Substitutions in a minibinder directed at an ArsR family regulator

The target is an ArsR family transcriptional regulator from Roseospira. Its binding site combines a largely nonpolar helical surface with neighboring strands and loops, and is bordered by acidic side chains.

Target sequence: MIDAKDAKEVAAQEQRLLILRALMDTPAREMNDGMARTALDFRGHRLGIDRVRILLSWLRDARCVEIEDLGQYWVARLTPLGAEVVRAQTVLPGVAHPQDVR

Starting binder sequence: SEEEELIKIMRKAFKNGNPDFDPETMDKIFLIAYEFALENEDQVDEEIRELLRQLFRLSPNDPGYEEFKKLLKRLFKKILEIIQR

Here is the predicted structure of the unmutated complex.
């Protein structure tokens, strides 16, 4: 039986990957936090902006994104390391493996 | 079809001449238009690419609402040109 805490962490790891994928697909590899929230919603992850910012902060601390704080919103940008994670060129504990997430 | 759904969404969104969307609706309309652009990448020109780049950085929240709306309308016009080919 999957513990509720484990299921929550599995979902967070998936959400982190989905954010990186969304960034990879943008023309300049950047996206505002509200758009990241909406991109997650399209994949079945309905989250408030505060939860999305927690995911983004985790990714920044792991050096997979950079964050520009513009006061009323953030802009996240994919780093070379974040791109490697999306391409499965490196494994990062805390981010779901790309082959495990559609 | 996906094209018909995009046209319906954009017509509904701009039906009143001065549409009043909440930011979440604006983001959803934009992401639907973006998915269309990805599926038709061979028809995406430099102007569409620049509009996408700018829209991904802007927030439809105030004070960015009017600029986001302006750029989204321009993007929609370009997408209609692709659909009508």
């Amino acid at each position: 039986m999957i513990d509720a805490k484990d299921a929550k962490e599995v979902a967070a790891q998936e959400q982190r990957l989905l954010i990186l994928r969304a960034l990879m697909d943008t023309p300049a590899r950047e996206m505002n936090d509200g758009m990241a929230r909406t991109a997650l919603d399209f994949r079945g992850h309905r989250l408030g902006i505060d939860r999305v910012r927690i995911l983004l902060s985790w990714l920044r601390d792991a050096r997979c994104v950079e964050i520009e704080d513009l006061g009323q919103y953030w802009v996240a940008r994919l780093t070379p390391l974040g791109a490697e994670v999306v391409r499965a060129q490196t494994v990062l504990p805390g981010v779901a493996h790309p082959q495990d997430v559609r | 079809s996906e094209e018909e759904e995009l046209i319906k969404i954009m017509r509904k969104a701009f039906k009143n001449g001065n549409p009043d969307f909440d930011p979440e609706t604006m983001d959803k309309i934009f992401l639907i238009a973006y998915e269309f652009a990805l599926e038709n990448e061979d028809q995406v020109d430099e102007e569409i690419r620049e509009l996408l780049r700018q829209l991904f950085r802007l927030s439809p929240n105030d004070p960015g609402y009017e600029e986001f709306k302006k750029l989204l309308k321009r993007l929609f016009k370009k997408i209609l040109e692709i659909i009508q080919r």

The binder has 85 residues. Its helix 2 lies against target M35, T38, A39 and F42, while helix 3 and the following loop meet the target's T26–A28 loop, its E30–N32 strand and nearby residues. All structures and outcomes described here are computed predictions that have not been tested experimentally. Each mutant is made from, and compared with, the best design so far.

1. E24D shortens a glutamate in binder helix 2 that sits near the like-charged target D41. If this substitution is made, binding is predicted to be comparable, and it is not kept. D24 forms a salt bridge with target R37, but the pairing appears to bring little net benefit.

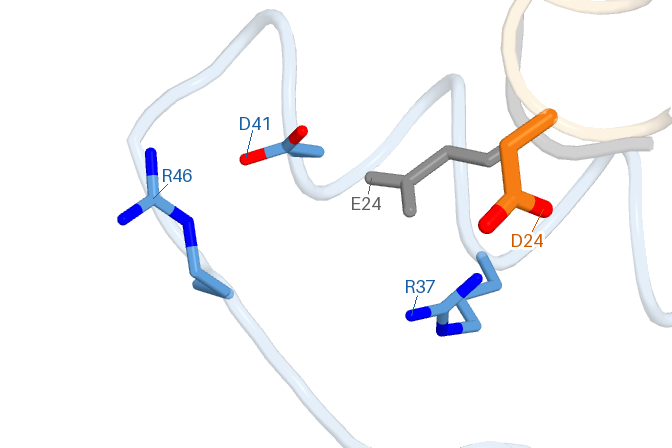
E24D is shown with target R37, D41 and R46, with the old side chain in gray, the new one in orange and target residues in blue. Here and below, any dashes link polar atoms that lie close in one sampled model; the description keeps to bonds found in a majority of the models.

2. L58I alters a residue in the binder loop after helix 3, whose backbone hydrogen-bonds to target N32. With L58I, computed binding comes out stronger than for the best design so far, and the substitution is carried forward. I58 makes the same backbone bond, so the contacts do not explain the gain.

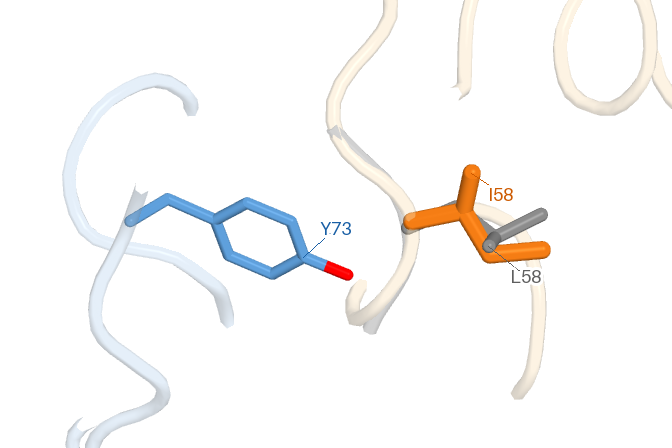
L58I is shown with target Y73.

3. D27N replaces a helix 2 aspartate that rests against target M35 and T38 and hydrogen-bonds to the latter. It is a predicted improvement and is retained. N27 preserves these contacts, while a salt bridge between binder E24 and target R46 disappears. The amide may help by keeping the hydrogen bond without the cost of partly burying a charge.

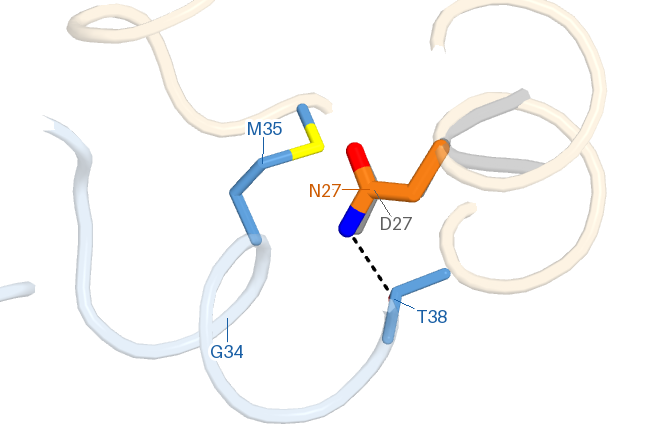
D27N is shown with target G34, M35 and T38.

4. Y34N replaces a helix 2 tyrosine that hydrogen-bonds to the backbone of target D25 and T26. Adding it is expected to make binding tighter, and it is kept. N34 retains only the bond to target D25, and binder R57 loses its backbone bond to target N32, but binder I32 now meets target F42 and binder L38 meets target D25. The smaller side chain may let helix 2 settle closer to the target.

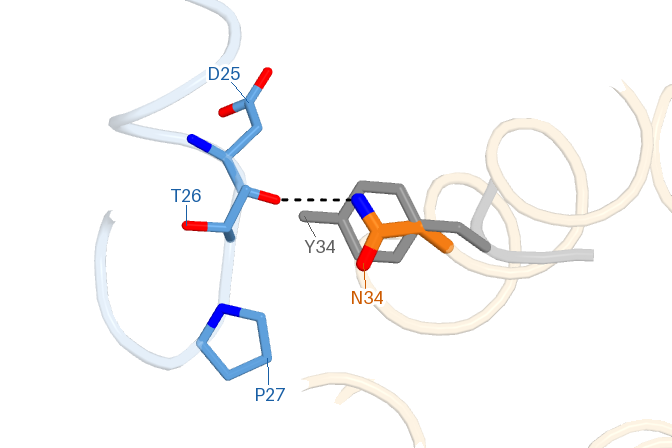
Y34N is shown with target D25, T26 and P27.

5. L55Q/F56L/F68D changes binder helices 3 and 4. L55 only grazes target N32 and M35, and F68 leans on target M35. F56 nestles among target T26, P27, M31 and M35, with its backbone hydrogen-bonded to target N32. The combination renders the binder far less potent in the prediction and is discarded. The mutant cannot be placed reliably on the target, so its contacts are unknown. Polar residues at binder positions 55 and 68 may disturb packing between the helices, but no substitution can be singled out.

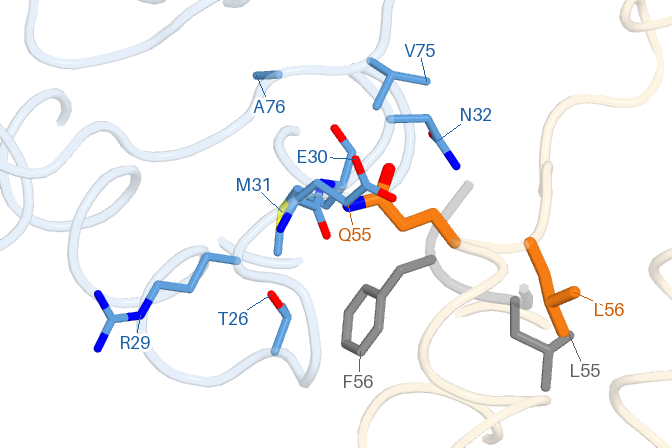
F56L and L55Q are overlaid on the earlier design's pose, with target T26, R29, E30, M31, N32, V75 and A76.

6. K28E reverses the charge of a helix 2 lysine that lies along target T38 and F42 and forms a salt bridge with target D41. The predicted effect on binding is unfavorable, and K28 stays. E28 still touches target F42 but places a negative charge beside target D41, probably turning attraction into repulsion.

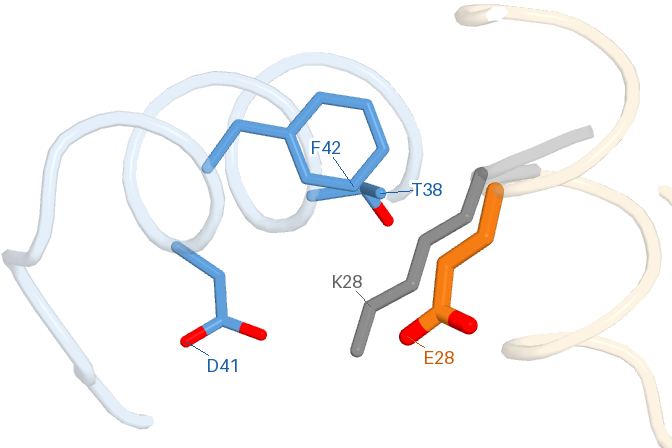
K28E is shown with target T38, D41 and F42.

7. F56G removes the helix 3 aromatic side chain lodged among target T26, P27, M31 and M35. If it is made, binding is expected to be far poorer, so it is not adopted. G56 keeps only a bond between its backbone and that of target N32. Binder helix 2 also suffers: N27 loses its hydrogen bond to target T38, K28 its salt bridge to target D41, and L31 its contact with target M35. Nonpolar bulk at position 56 thus seems to help seat both helices.

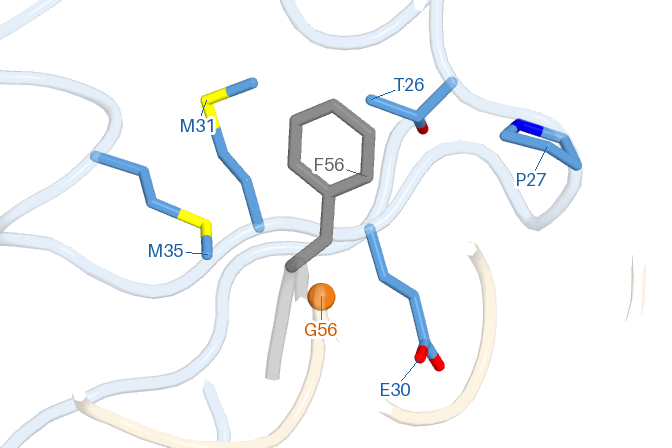
F56G is shown with target T26, P27, E30, M31 and M35.

8. N27F puts an aromatic ring in place of the helix 2 amide that contacts target M35 and hydrogen-bonds to target T38. With N27F, modelled binding comes out far weaker than for the best design so far, and N27 remains. F27 touches target N32, G34, M35 and T38, but the hydrogen bond is gone. The ring is probably too bulky this close to the target helix, and its wider contact does not appear to replace the polar interaction.

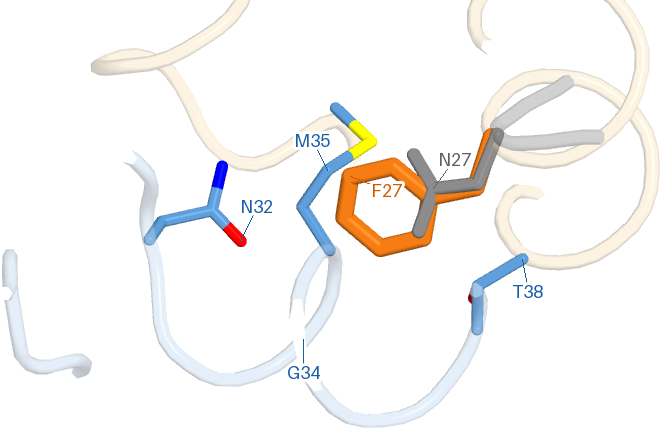
N27F is shown with target N32, G34, M35 and T38.

9. F30V/L38K/S59P changes helix 2, where F30 touches target M35 and L38 touches target D25, and the loop, where S59 rests on target Y73. The combination is a predicted improvement, and all three substitutions are carried forward. Each new residue keeps the same partner, and K38 adds a salt bridge to target D25. Binder R53 pairs with target E30, a backbone bond to target N32 passes from binder I58 to R57, and binder F68 leaves target M35. Better charge pairing and a loop stiffened by proline could both contribute, but their effects cannot be separated.

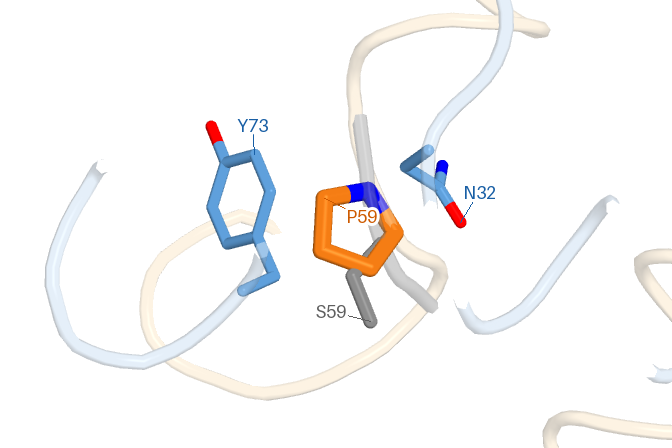
S59P is shown with target N32 and Y73.

10. L31I/F56L/P59G spans helix 2, helix 3 and the loop. Binder L31 covers target M35, T38, A39 and F42, binder F56 sits among target T26, P27, M31 and M35, and binder P59 rests on target Y73. Adding these substitutions is expected to leave binding about the same, and they are not kept. I31 retains target M35 and F42, L56 loses only target P27, and G59 merely brushes target N32 and M35. Binder R57 no longer lies against target E30, but binder N34, R49 and N61 gain contact with target T26, P27 and Y73, respectively, which may offset the losses. Leucine appears adequate at position 56, at least in this combination.

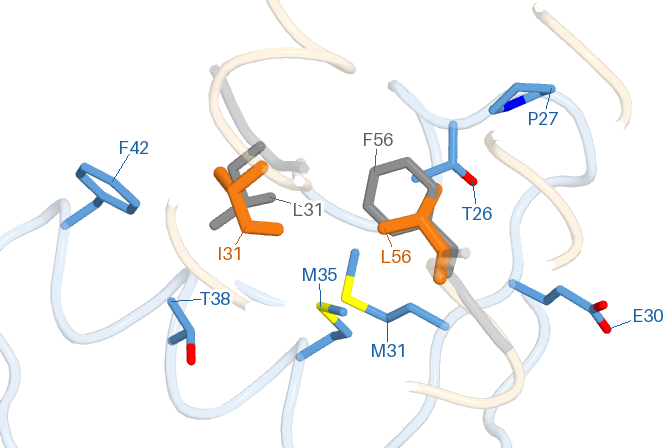
F56L and L31I are shown with target T26, P27, E30, M31, M35, T38 and F42.

11. K28R replaces the helix 2 lysine, which at this stage contacts only target F42. It renders the binder neither more nor less potent in the prediction and is set aside. R28 makes the same contact, suggesting that either long, positive side chain suits the position.

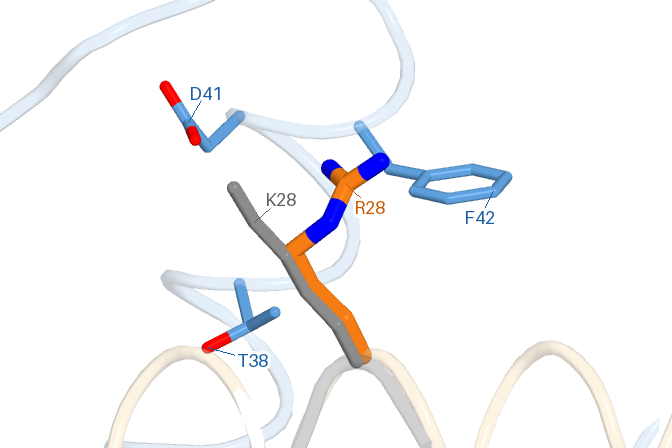
K28R is shown with target T38, D41 and F42.

12. E24D is made again in the current design, where binder E24 still lies near the negative charge of target D41. The computed verdict on binding is neutral, and E24 stays. D24 again pairs with target R37, perhaps in a spot too exposed to water for the salt bridge to add much.

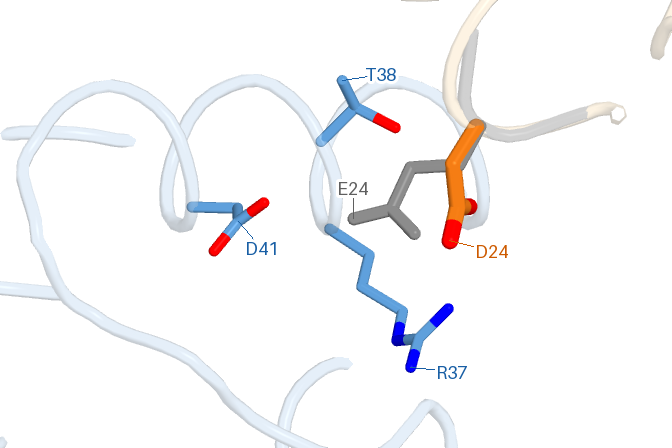
E24D is shown with target R37, T38 and D41.

13. P23Q replaces a proline early in helix 2 that has no consistent contact with the target. If it is made, predicted binding is comparable, and it is not retained. Q23 finds no lasting partner either, which probably accounts for the result.

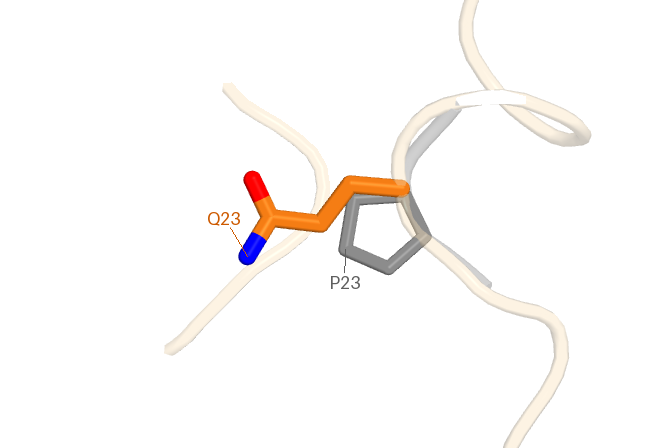
P23Q is shown, with no target residue near enough to be drawn.

14. R53K alters a helix 3 arginine that lies against target A28 and forms a salt bridge with target E30. With R53K, computed binding comes out about equal to that of the best design so far, and R53 remains. K53 keeps the contact with target A28 without the salt bridge, implying that this charge pair contributes little.

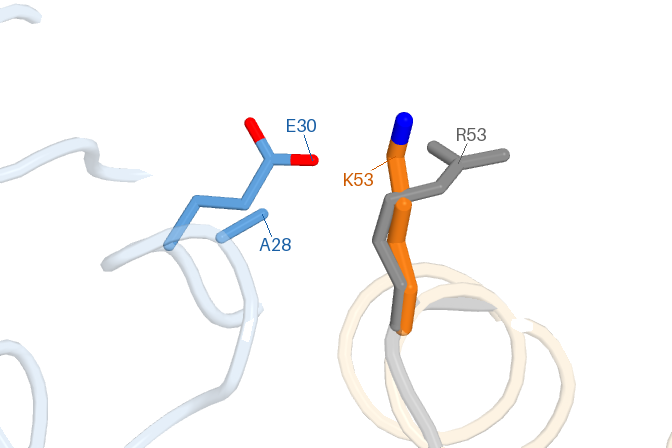
R53K is shown with target A28 and E30.

15. R49I replaces a helix 3 arginine that only skims target P27. It is predicted to make little difference and is not adopted. I49 touches the same proline just as lightly, so the position is probably too peripheral for a nonpolar side chain to help.

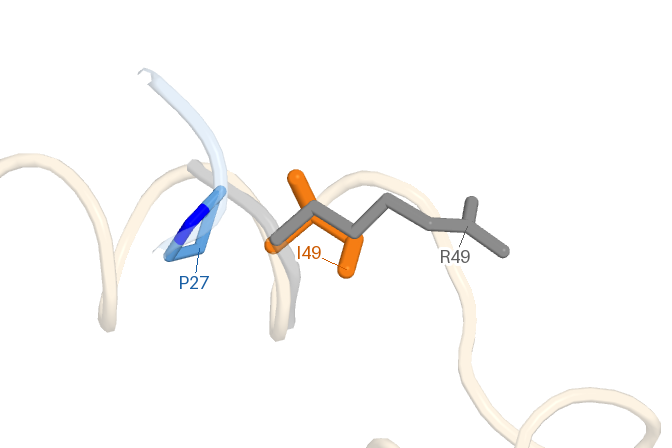
R49I is shown with target P27.

16. I29L changes a helix 2 residue that makes no regular contact with the target. Adding it is expected to leave binding essentially unchanged, and I29 stays. L29 also remains out of contact. Binder K28 regains contact with target T38 while binder R53 loses its salt bridge to target E30, shifts that may be minor or may cancel.

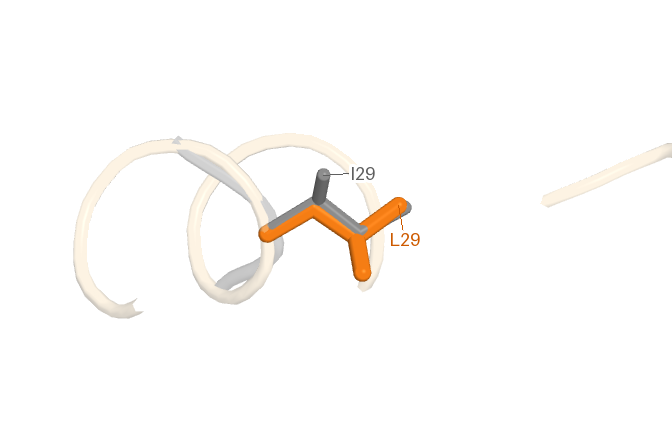
I29L is shown, with no target residue within drawing range.

17. L31Q introduces a polar side chain where the helix 2 leucine covers target M35, T38, A39 and F42. It leaves the binder's predicted potency about the same and is not kept. Q31 loses target T38, still lies against the others and hydrogen-bonds to the backbone of target M35. That bond may pay for placing an amide on a nonpolar surface.

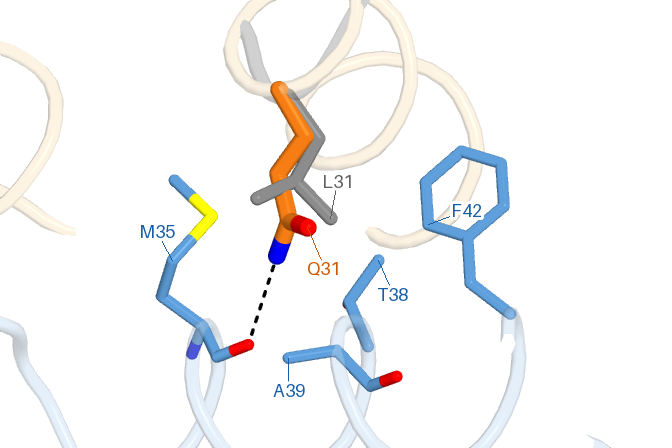
L31Q is shown with target M35, T38, A39 and F42.

18. I32V shortens a helix 2 isoleucine that touches target F42. The predicted effect on binding is neutral, and I32 remains. V32 still reaches the target ring, so the extra carbon appears dispensable.

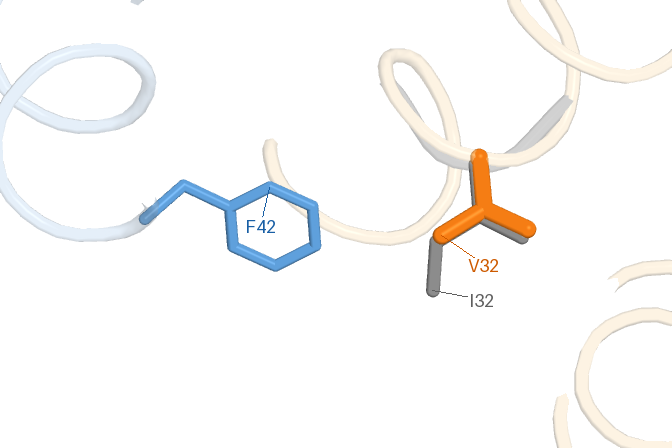
I32V is shown with target F42.

The best design overall is mutant 9, which carries D27N/F30V/Y34N/L38K/L58I/S59P relative to the start. It is predicted to bind far better than the starting design, and its interface is modelled with confidence.

Final binder sequence: SEEEELIKIMRKAFKNGNPDFDPETMNKIVLIANEFAKENEDQVDEEIRELLRQLFRIPPNDPGYEEFKKLLKRLFKKILEIIQR

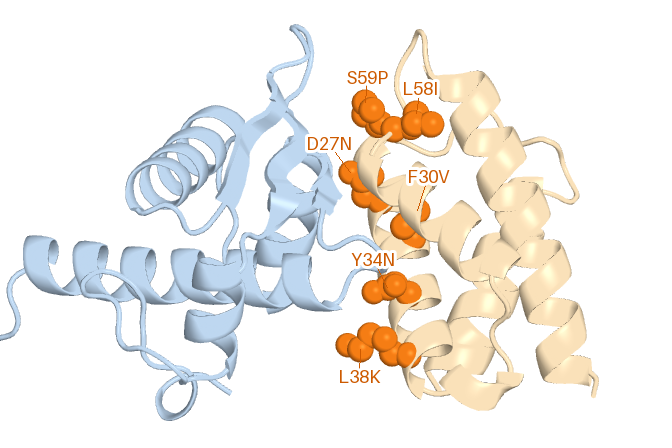
The final complex is shown with the target in pale blue, the binder in pale orange and the side chains that differ from the start as orange spheres.

The predictions favor an interface built around target M35, with binder positions 27 and 56 the most sensitive of those changed singly. Position 56 calls for a bulky nonpolar side chain against target T26, M31 and M35, with its backbone bonded to target N32. Phenylalanine serves, and leucine is tolerated in one combination. Position 27 favors a small, neutral hydrogen-bonding partner for target T38, with asparagine ahead of aspartate. Around target F42, binder position 28 accepts lysine or arginine, 31 leucine or glutamine, and 32 isoleucine or valine.

Toward the edges, the predictions favor asparagine over tyrosine at binder position 34 and isoleucine over leucine at 58. Binder V30, K38 and P59 are favored as a group, facing target M35, D25 and Y73, respectively. The substitutions tried at binder positions 23, 24, 29, 49 and 53 matter little, even when a salt bridge is made or lost. The predictions argue against glycine at 56, an aromatic ring at 27, a negative charge at 28 and the combination L55Q/F56L/F68D.